# Substitutions in a nanobody against a hemerythrin-like protein

The target is a hemerythrin-like domain-containing protein from Bacteroidota.

Target sequence: MQKDAPAYKGLPTGLEEKAAYASNFYEEDLVTHFAEEEKILKMVVGIQPALDVLIEAIFNEHQELHSLFKLINENPDLAVHLNETGKKLEDHVRKEERELFPMIQESCTEEMMIAIDKSLSAK

Starting nanobody, numbered sequentially along the chain: QVQLQESGGGLEQAGDSLRLSCAASGLLFRLFDMGWFRQAPGKEREFVAYISSSGSTTYYTNSVKGRFTISRDNAKNTVYLQMNSLKPEDTAVYYCARGLLMRYLGGFGPDAYWGQGTQVTVSS

Predicted structure:
Amino acid sequence: MQKDAPAYKGLPTGLEEKAAYASNFYEEDLVTHFAEEEKILKMVVGIQPALDVLIEAIFNEHQELHSLFKLINENPDLAVHLNETGKKLEDHVRKEERELFPMIQESCTEEMMIAIDKSLSAK
Amino acid sequence: QVQLQESGGGLEQAGDSLRLSCAASGLLFRLFDMGWFRQAPGKEREFVAYISSSGSTTYYTNSVKGRFTISRDNAKNTVYLQMNSLKPEDTAVYYCARGLLMRYLGGFGPDAYWGQGTQVTVSS
């Protein structure tokens, strides 16, 4: 969890409460978030080699994160597992904000970005 | 380049209503969580309201719950803050913010984008 940003209240403090919160977040937010990102990534594969390398890394990180979140209820070392899962997600989000999305915006034409936005609004 | 521009601030009397808007430039707006923060003179910036990327989850600081409503229009890349029953203690510069997965990360991280702010002044 980040210590230097303004935060809203509601984050749990107990270990079991943290695990329940993480599982709910995974099912309610993260699965959908990954699916929407992967839809974008599939539309932009092949545009630029450096972007393709990054896209492959993002797909791999999504799979690892799926596994980490699904193991929350099965891991006897819950405190360690939650900390590792949180750090992995934080590093992943930083990569998306600092590298992935800027590279997509730089590599795509306005027409391509409009098509991506249209795709995301379907469904 | 992501840019956030707040608007709609002004001078109001206690009990009045005001709607703030935050226009986001850049694409993929619908992937991001959005929030409103405020900073009163001499105080630290504080959280006001949060809305998830889908719009399905909202959170409010206790002092505005029931009075303020956050909403978003993904077609216009805009987030709103409807402020009803204004109080003098709502006086502040209001900032919108954009980030990813804020529900789990507990706030807007070092890579969050912030607007320049819009002043709201509420007289008694």
């Amino acid at each position: 969890m980040q210590k230097d940003a303004p935060a809203y209240k509601g984050l749990p403090t107990g270990l079991e409460e943290k695990a329940a919160y993480a599982s709910n977040f995974y099912e309610e937010d993260l699965v959908t978030h990954f699916a929407e990102e992967e839809k974008i990534l599939k539309m932009v594969v092949g545009i630029q080699p450096a972007l393709d390398v990054l896209i492959e890394a993002i797909f791999n990180e999504h799979q690892e994160l799926h596994s980490l979140f699904k193991l929350i209820n099965e891991n006897p070392d819950l405190a360690v597992h939650l900390n590792e899962t949180g750090k992995k997600l934080e590093d992943h989000v930083r990569k998306e904000e600092r590298e992935l999305f800027p590279m997509i915006q730089e590599s795509c034409t306005e027409e391509m970005m409009i098509a991506i936005d249209k795709s995301l609004s379907a469904k | 380049q992501v840019q956030l521009q707040e608007s709609g601030g002004g001078l109001e009397q206690a009990g009045d209503s005001l709607r703030l808007s935050c226009a986001a430039s850049g694409l993929l707006f619908r992937l991001f969580d959005m929030g409103w923060f405020r900073q009163a003179p001499g105080k630290e910036r504080e959280f006001v309201a949060y809305i998830s990327s889908s719009g399905s989850t909202t959170y409010y600081t206790n002092s505005v719950k029931g009075r303020f409503t956050i909403s978003r229009d993904n077609a216009k890349n805009t987030v709103y803050l409807q402020m009803n029953s204004l109080k003098p203690e709502d006086t502040a510069v209001y900032y919108c913010a954009r980030g990813l997965l804020m529900r789990y990360l507990g706030g807007f991280g070092p890579d969050a984008y912030w607007g320049q702010g819009t002043q709201v002044t509420v007289s008694s």

Every structure and change in binding described here is a computed prediction, not a measurement.

1. Y59D replaces a CDR2 tyrosine that rests against target Tyr8. Benchmarked against the starting design, this candidate ranks about equally for predicted binding and is not kept. Asp59 still touches Tyr8 and adds a hydrogen bond to it, which may just offset the loss of the ring.

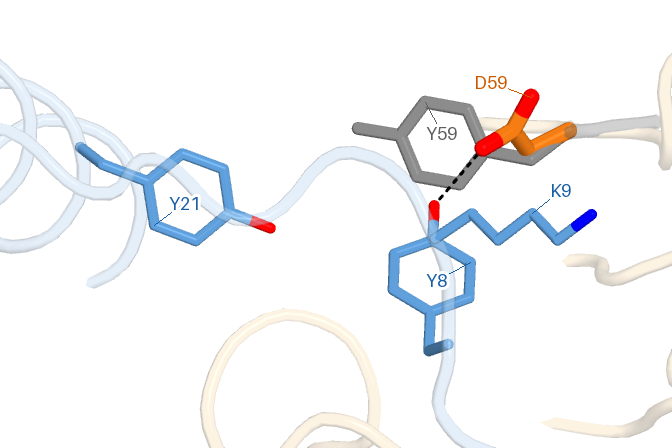
Y59D, with the old side chain in gray, the new one in orange, and target Tyr8, Lys9 and Tyr21 in blue. In every panel, a dashed line is a polar contact in that particular model; some don't hold up in repeat predictions, and the text doesn't count them.

2. L27Y changes a CDR1 leucine that contacts target Met113. The substitution is predicted to favor binding, and the candidate becomes the current lead. Tyr27 keeps that contact, reaches target Ile114 and Asp117, and hydrogen-bonds to Glu110, while the backbone of binder Leu28 gains a hydrogen bond to Asp117. A larger ring with a polar tip probably suits this partly hydrophobic, partly acidic stretch of helix.

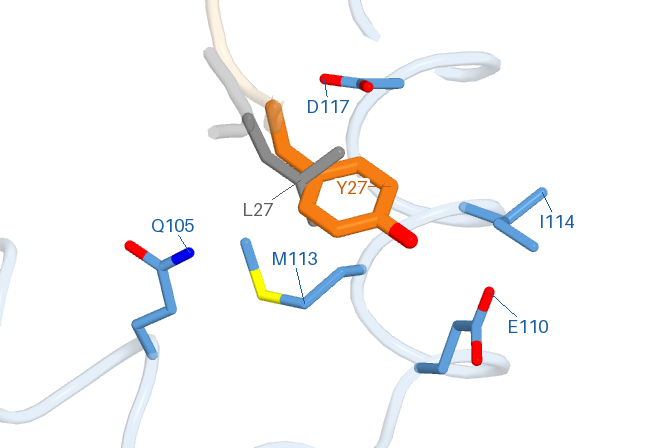
L27Y with target Glu110, Met113, Ile114 and Asp117.

3. R30T shortens a CDR1 arginine that lies against target Leu120. Versus the current lead, the prediction is roughly equivalent, so arginine stays. Thr30 only grazes Leu120, which suggests that this contact contributes little.

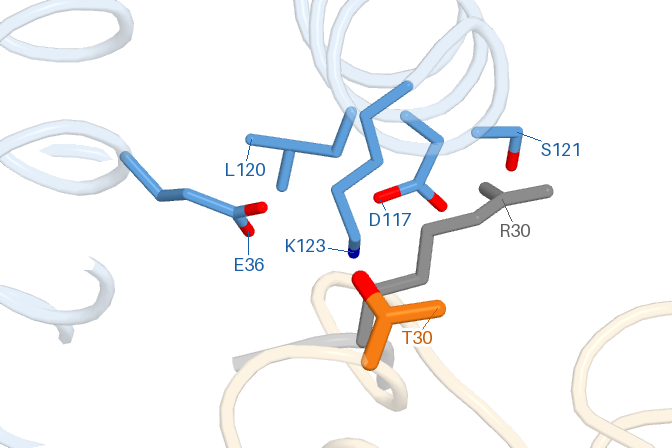
R30T with target Asp117, Leu120 and Ser121.

4. L31R puts a charge in place of a CDR1 leucine that contacts target Glu36, Ile40 and Phe101. Against the current lead, the candidate ranks lower for predicted binding. Arg31 forms salt bridges with target Glu36 and Glu37 and hydrogen bonds with His33, but leaves Ile40 and Phe101, and binder Arg103 loses contact with target Phe25. The new polar bonds apparently cannot repay the lost hydrophobic packing.

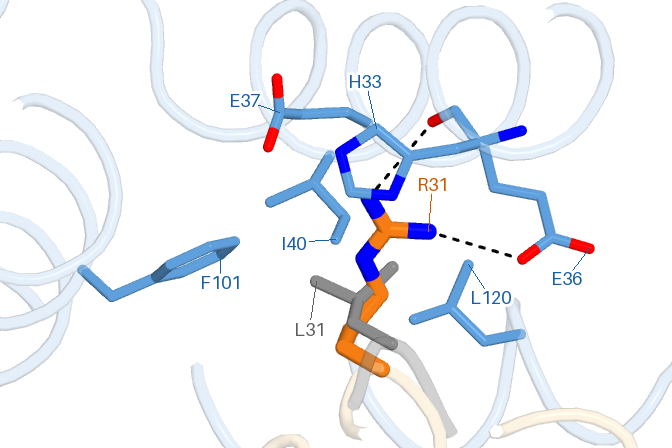
L31R with target His33, Glu36, Glu37, Ile40 and Phe101.

5. L101I alters a CDR3 leucine nestled among target Phe25, Leu30, His33 and Val93. The substitution is predicted to disfavor binding. Ile101 trades target Leu30 for Leu89, while binder Leu105 loses its own contact with Leu89. Isoleucine is similarly hydrophobic but branches closer to the backbone, so shape is the likely problem.

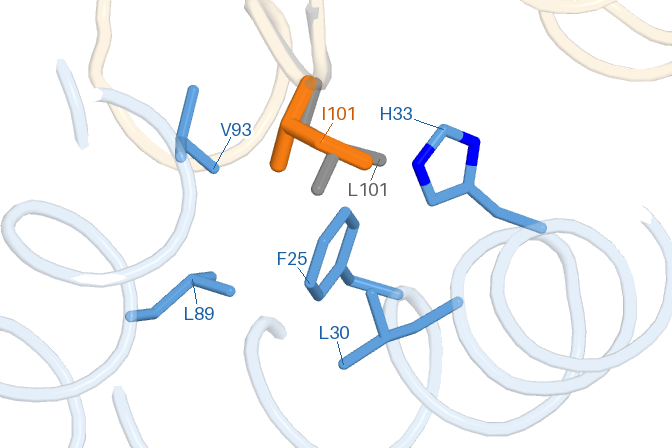
L101I with target Phe25, Leu30, His33, Leu89 and Val93.

6. R103I removes a CDR3 arginine that forms a salt bridge with target Asp29, hydrogen-bonds to Asn24 and lies along Tyr21 and Phe25. Versus the current lead, predicted binding is worse. The nanobody shifts, with Ile103 touching target Tyr8 and Phe25 and retaining a backbone hydrogen bond to Tyr21. Losing the arginine's polar bonds probably explains the decline, even though binder Thr57 picks up a hydrogen bond to Asp29.

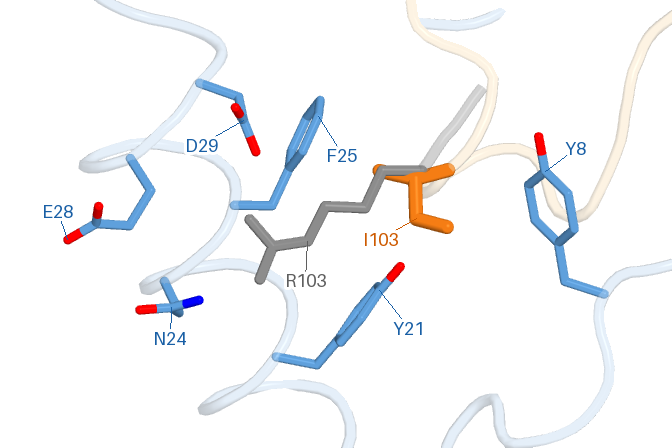
R103I with target Tyr8, Tyr21, Asn24, Phe25 and Asp29.

7. L101R places arginine where the CDR3 leucine meets target Phe25, Leu30, His33 and Val93. Benchmarked against the current lead, the candidate ranks far lower for predicted binding. No reliable bound arrangement emerges, so new contacts cannot be described. A likely cause is the cost of stripping water from a charged group to bury it in a mostly hydrophobic pocket.

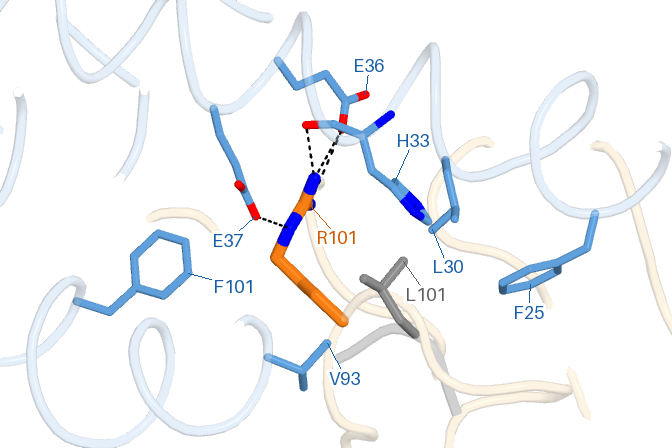
L101R with target Phe25, Leu30, His33 and Val93.

8. R30N exchanges the CDR1 arginine beside target Leu120 for a small amide. Its predicted influence on binding is about neutral, and the current lead stands. Asn30 keeps the Leu120 contact and hydrogen-bonds to target Ser121, and binder Leu31 also reaches Leu120. A hydrogen bond may gain little if it merely replaces one made with water.

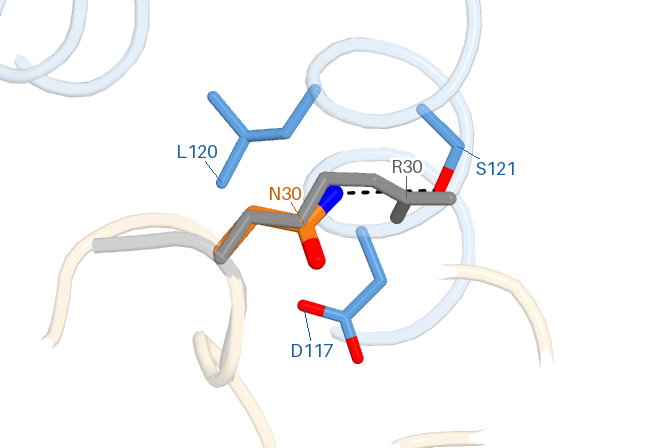
R30N with target Asp117, Leu120 and Ser121.

9. T57N changes a CDR2 threonine that only brushes target Asp29. The candidate and the current lead come out about equivalent in predicted binding, so threonine is retained. Asn57 makes a hydrogen bond to Asp29, but this seems to add little at an acid already paired with binder Arg103.

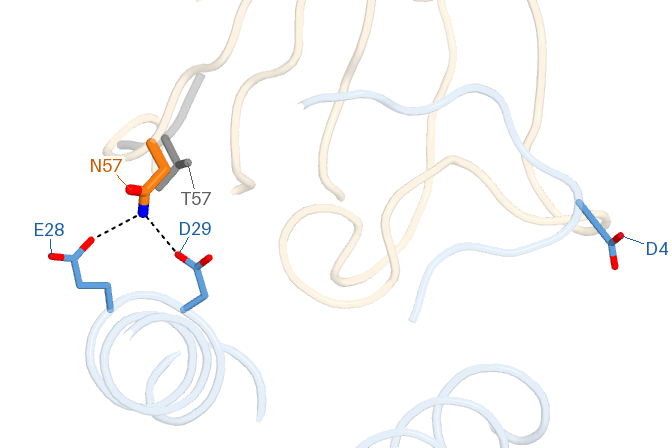
T57N with target Asp4, Glu28 and Asp29.

10. L101F substitutes an aromatic ring for the CDR3 leucine that contacts target Phe25, Leu30, His33 and Val93. Compared with the current lead, the candidate ranks higher for predicted binding, and L101F is carried forward with L27Y. Binder Phe101 keeps all four partners and adds target Leu89, while other binder residues gain or lose a few contacts. The ring probably fills the pocket more completely, reaching Leu89 without giving up Leu30 as isoleucine does.

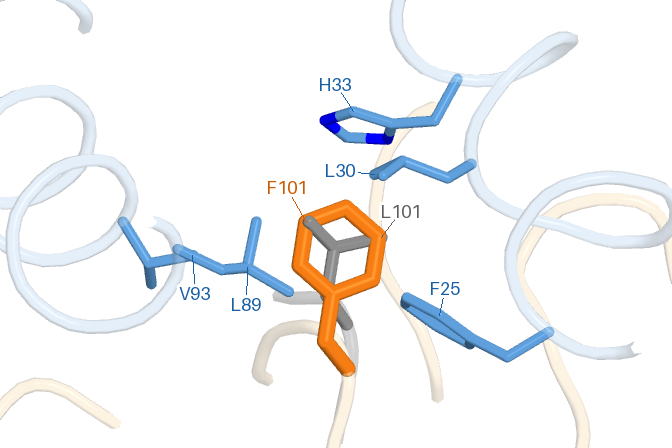
L101F with target Phe25, Leu30, His33, Leu89 and Val93.

11. D111Y replaces a CDR3 aspartate that forms a salt bridge with target Arg98 but also sits near the like charge of Glu97. The substitution is predicted to strongly disfavor binding. The nanobody repositions, Tyr111 lands against target Tyr8, and binder Leu31 loses its hold on target Glu36, Glu37 and Ile40. Any relief from repulsion appears to be outweighed by losing the salt bridge and accommodating a bulky ring.

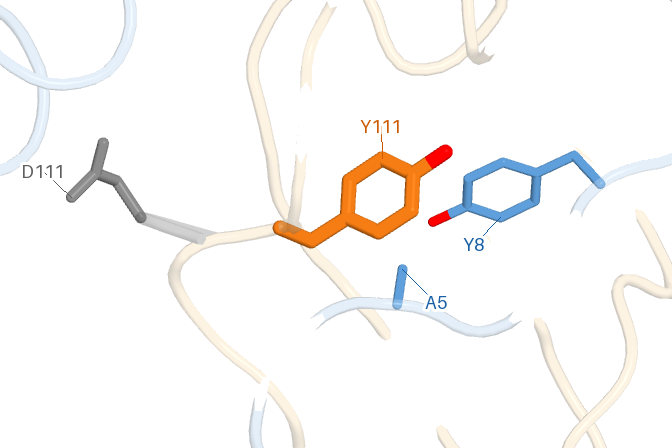
D111Y, with the two binders overlaid beside target Ala5 and Tyr8.

12. R103V puts a short, branched side chain in place of the CDR3 arginine, which now engages target Tyr8, Tyr21, Asn24, Phe25 and Asp29. Versus the current lead, predicted binding is far worse. The nanobody moves, and Val103 makes only glancing contact with target Leu11 and Tyr21. Together with R103I, this suggests that hydrophobicity cannot stand in for arginine's reach and polar tip.

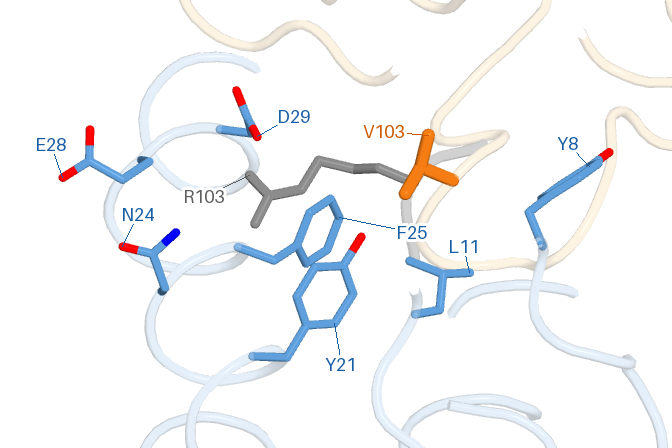
R103V with target Leu11, Tyr21, Asn24, Phe25 and Asp29.

13. F101G deletes the CDR3 side chain lodged among target Phe25, Leu30, His33, Leu89 and Val93. Against the current lead, the candidate ranks far lower for predicted binding. It cannot be placed on the target with confidence. Glycine presumably leaves the pocket empty and may also loosen the loop.

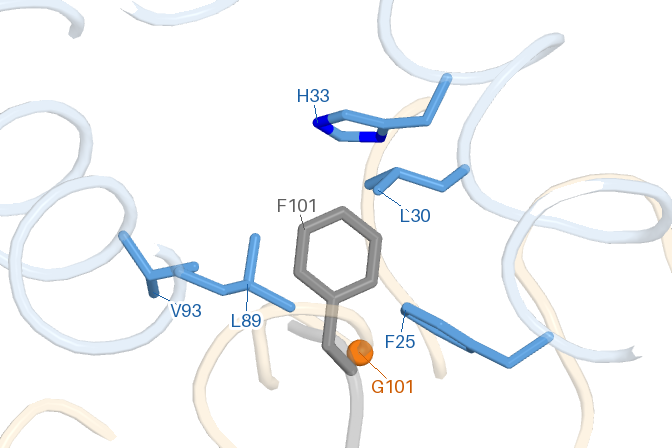
F101G, overlaid on the current lead's pose, with target Phe25, Leu30, His33, Leu89 and Val93.

14. G109D adds an acid at a CDR3 glycine that has no consistent contact with the target. The substitution is predicted to disfavor binding. Asp109 forms salt bridges with target Arg94 and Arg98 but lies close to Glu97, from which binder Asp111 withdraws. These contacts do not clearly explain the decline, although the loop may need glycine's backbone freedom.

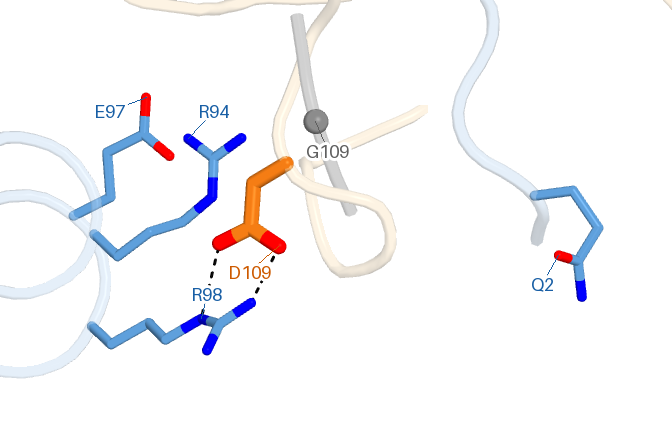
G109D with target Arg94, Glu97 and Arg98.

15. L100K introduces a charge at a CDR3 leucine that rests on target His33, Val93 and Glu97. Relative to the current lead, predicted binding is much worse. Lys100 keeps Val93 and forms salt bridges with target Glu37 and Glu96, but loses His33 and Glu97. As with L31R, ion pairs seem a poor exchange for a well-seated leucine, even with further salt bridges appearing elsewhere.

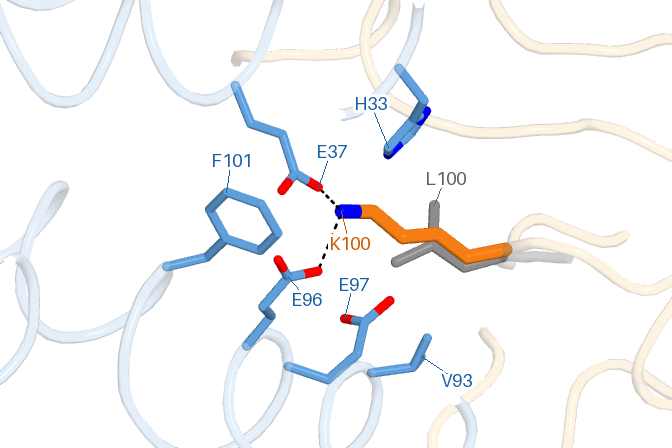
L100K with target His33, Glu37, Val93, Glu96 and Glu97.

16. Y104Q replaces a CDR3 tyrosine surrounded by target Tyr21, Ala22, Phe25, Phe69 and Leu89. Benchmarked against the current lead, the candidate ranks far lower for predicted binding. Gln104 hydrogen-bonds to Tyr21 and still touches Phe25, but no longer reaches Ala22, Phe69 or Leu89. A slender polar side chain probably cannot fill this aromatic, hydrophobic recess.

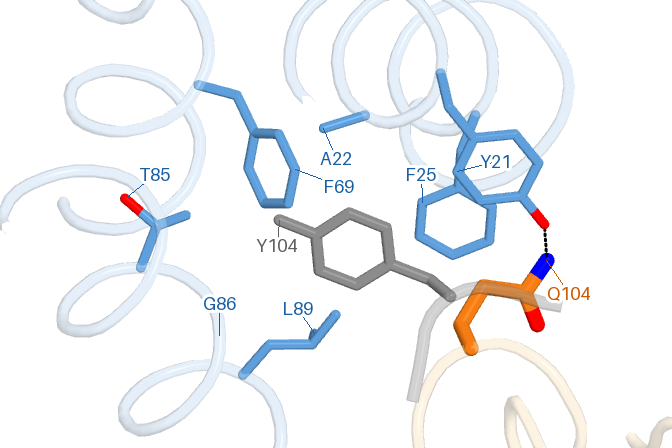
Y104Q with target Tyr21, Ala22, Phe25, Phe69 and Leu89.

17. Y59D is tried again, now alongside L27Y and L101F, where the CDR2 tyrosine touches target Tyr8 and Gly10. Here the substitution is predicted to favor binding, and it joins the current lead. Asp59 touches Tyr8 and hydrogen-bonds to it just as in the first candidate, so these contacts do not explain the different result. The value of a substitution can evidently depend on the rest of the design.

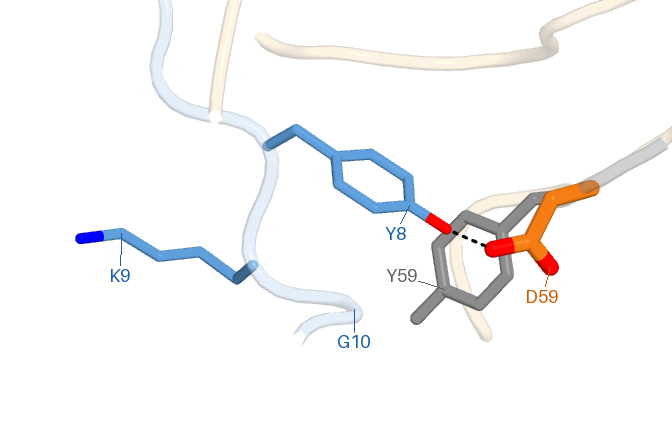
Y59D with target Tyr8, Lys9 and Gly10.

The best design overall combines L27Y, Y59D and L101F. It ranks far above the starting nanobody for predicted binding, and its interface is modelled with confidence.

Final sequence: QVQLQESGGGLEQAGDSLRLSCAASGYLFRLFDMGWFRQAPGKEREFVAYISSSGSTTDYTNSVKGRFTISRDNAKNTVYLQMNSLKPEDTAVYYCARGLFMRYLGGFGPDAYWGQGTQVTVSS

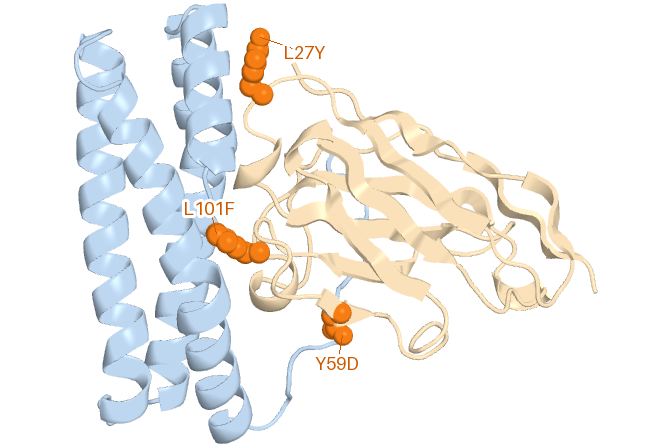
The final complex, with the target in pale blue, the binder in pale orange, and the side chains changed by L27Y, Y59D and L101F as orange spheres.

The predictions favor a binder anchored by CDR3 in the hydrophobic surface around target Phe25, Leu89 and Val93. On the binder, that means leucine at 100, a pocket-filling phenylalanine at 101 and an aromatic ring at 104. They also favor keeping two charge pairs, binder Arg103 with target Asp29 and binder Asp111 with target Arg98.

Outside CDR3, the preferred binder residues are a hydrophobic Leu31 against target Ile40 and Phe101, a broad Tyr27 over target Met113 and, with the other two substitutions present, Asp59 beside target Tyr8. Binder positions 30 and 57 tolerate the polar alternatives tried, without clear gain.

The predictions argue against positive charge at binder positions 31, 100 and 101, isoleucine or glycine at 101, short hydrophobic side chains at 103, and aspartate in place of Gly109. On this target, extending existing packing is expected to help binding more than trading it for new salt bridges.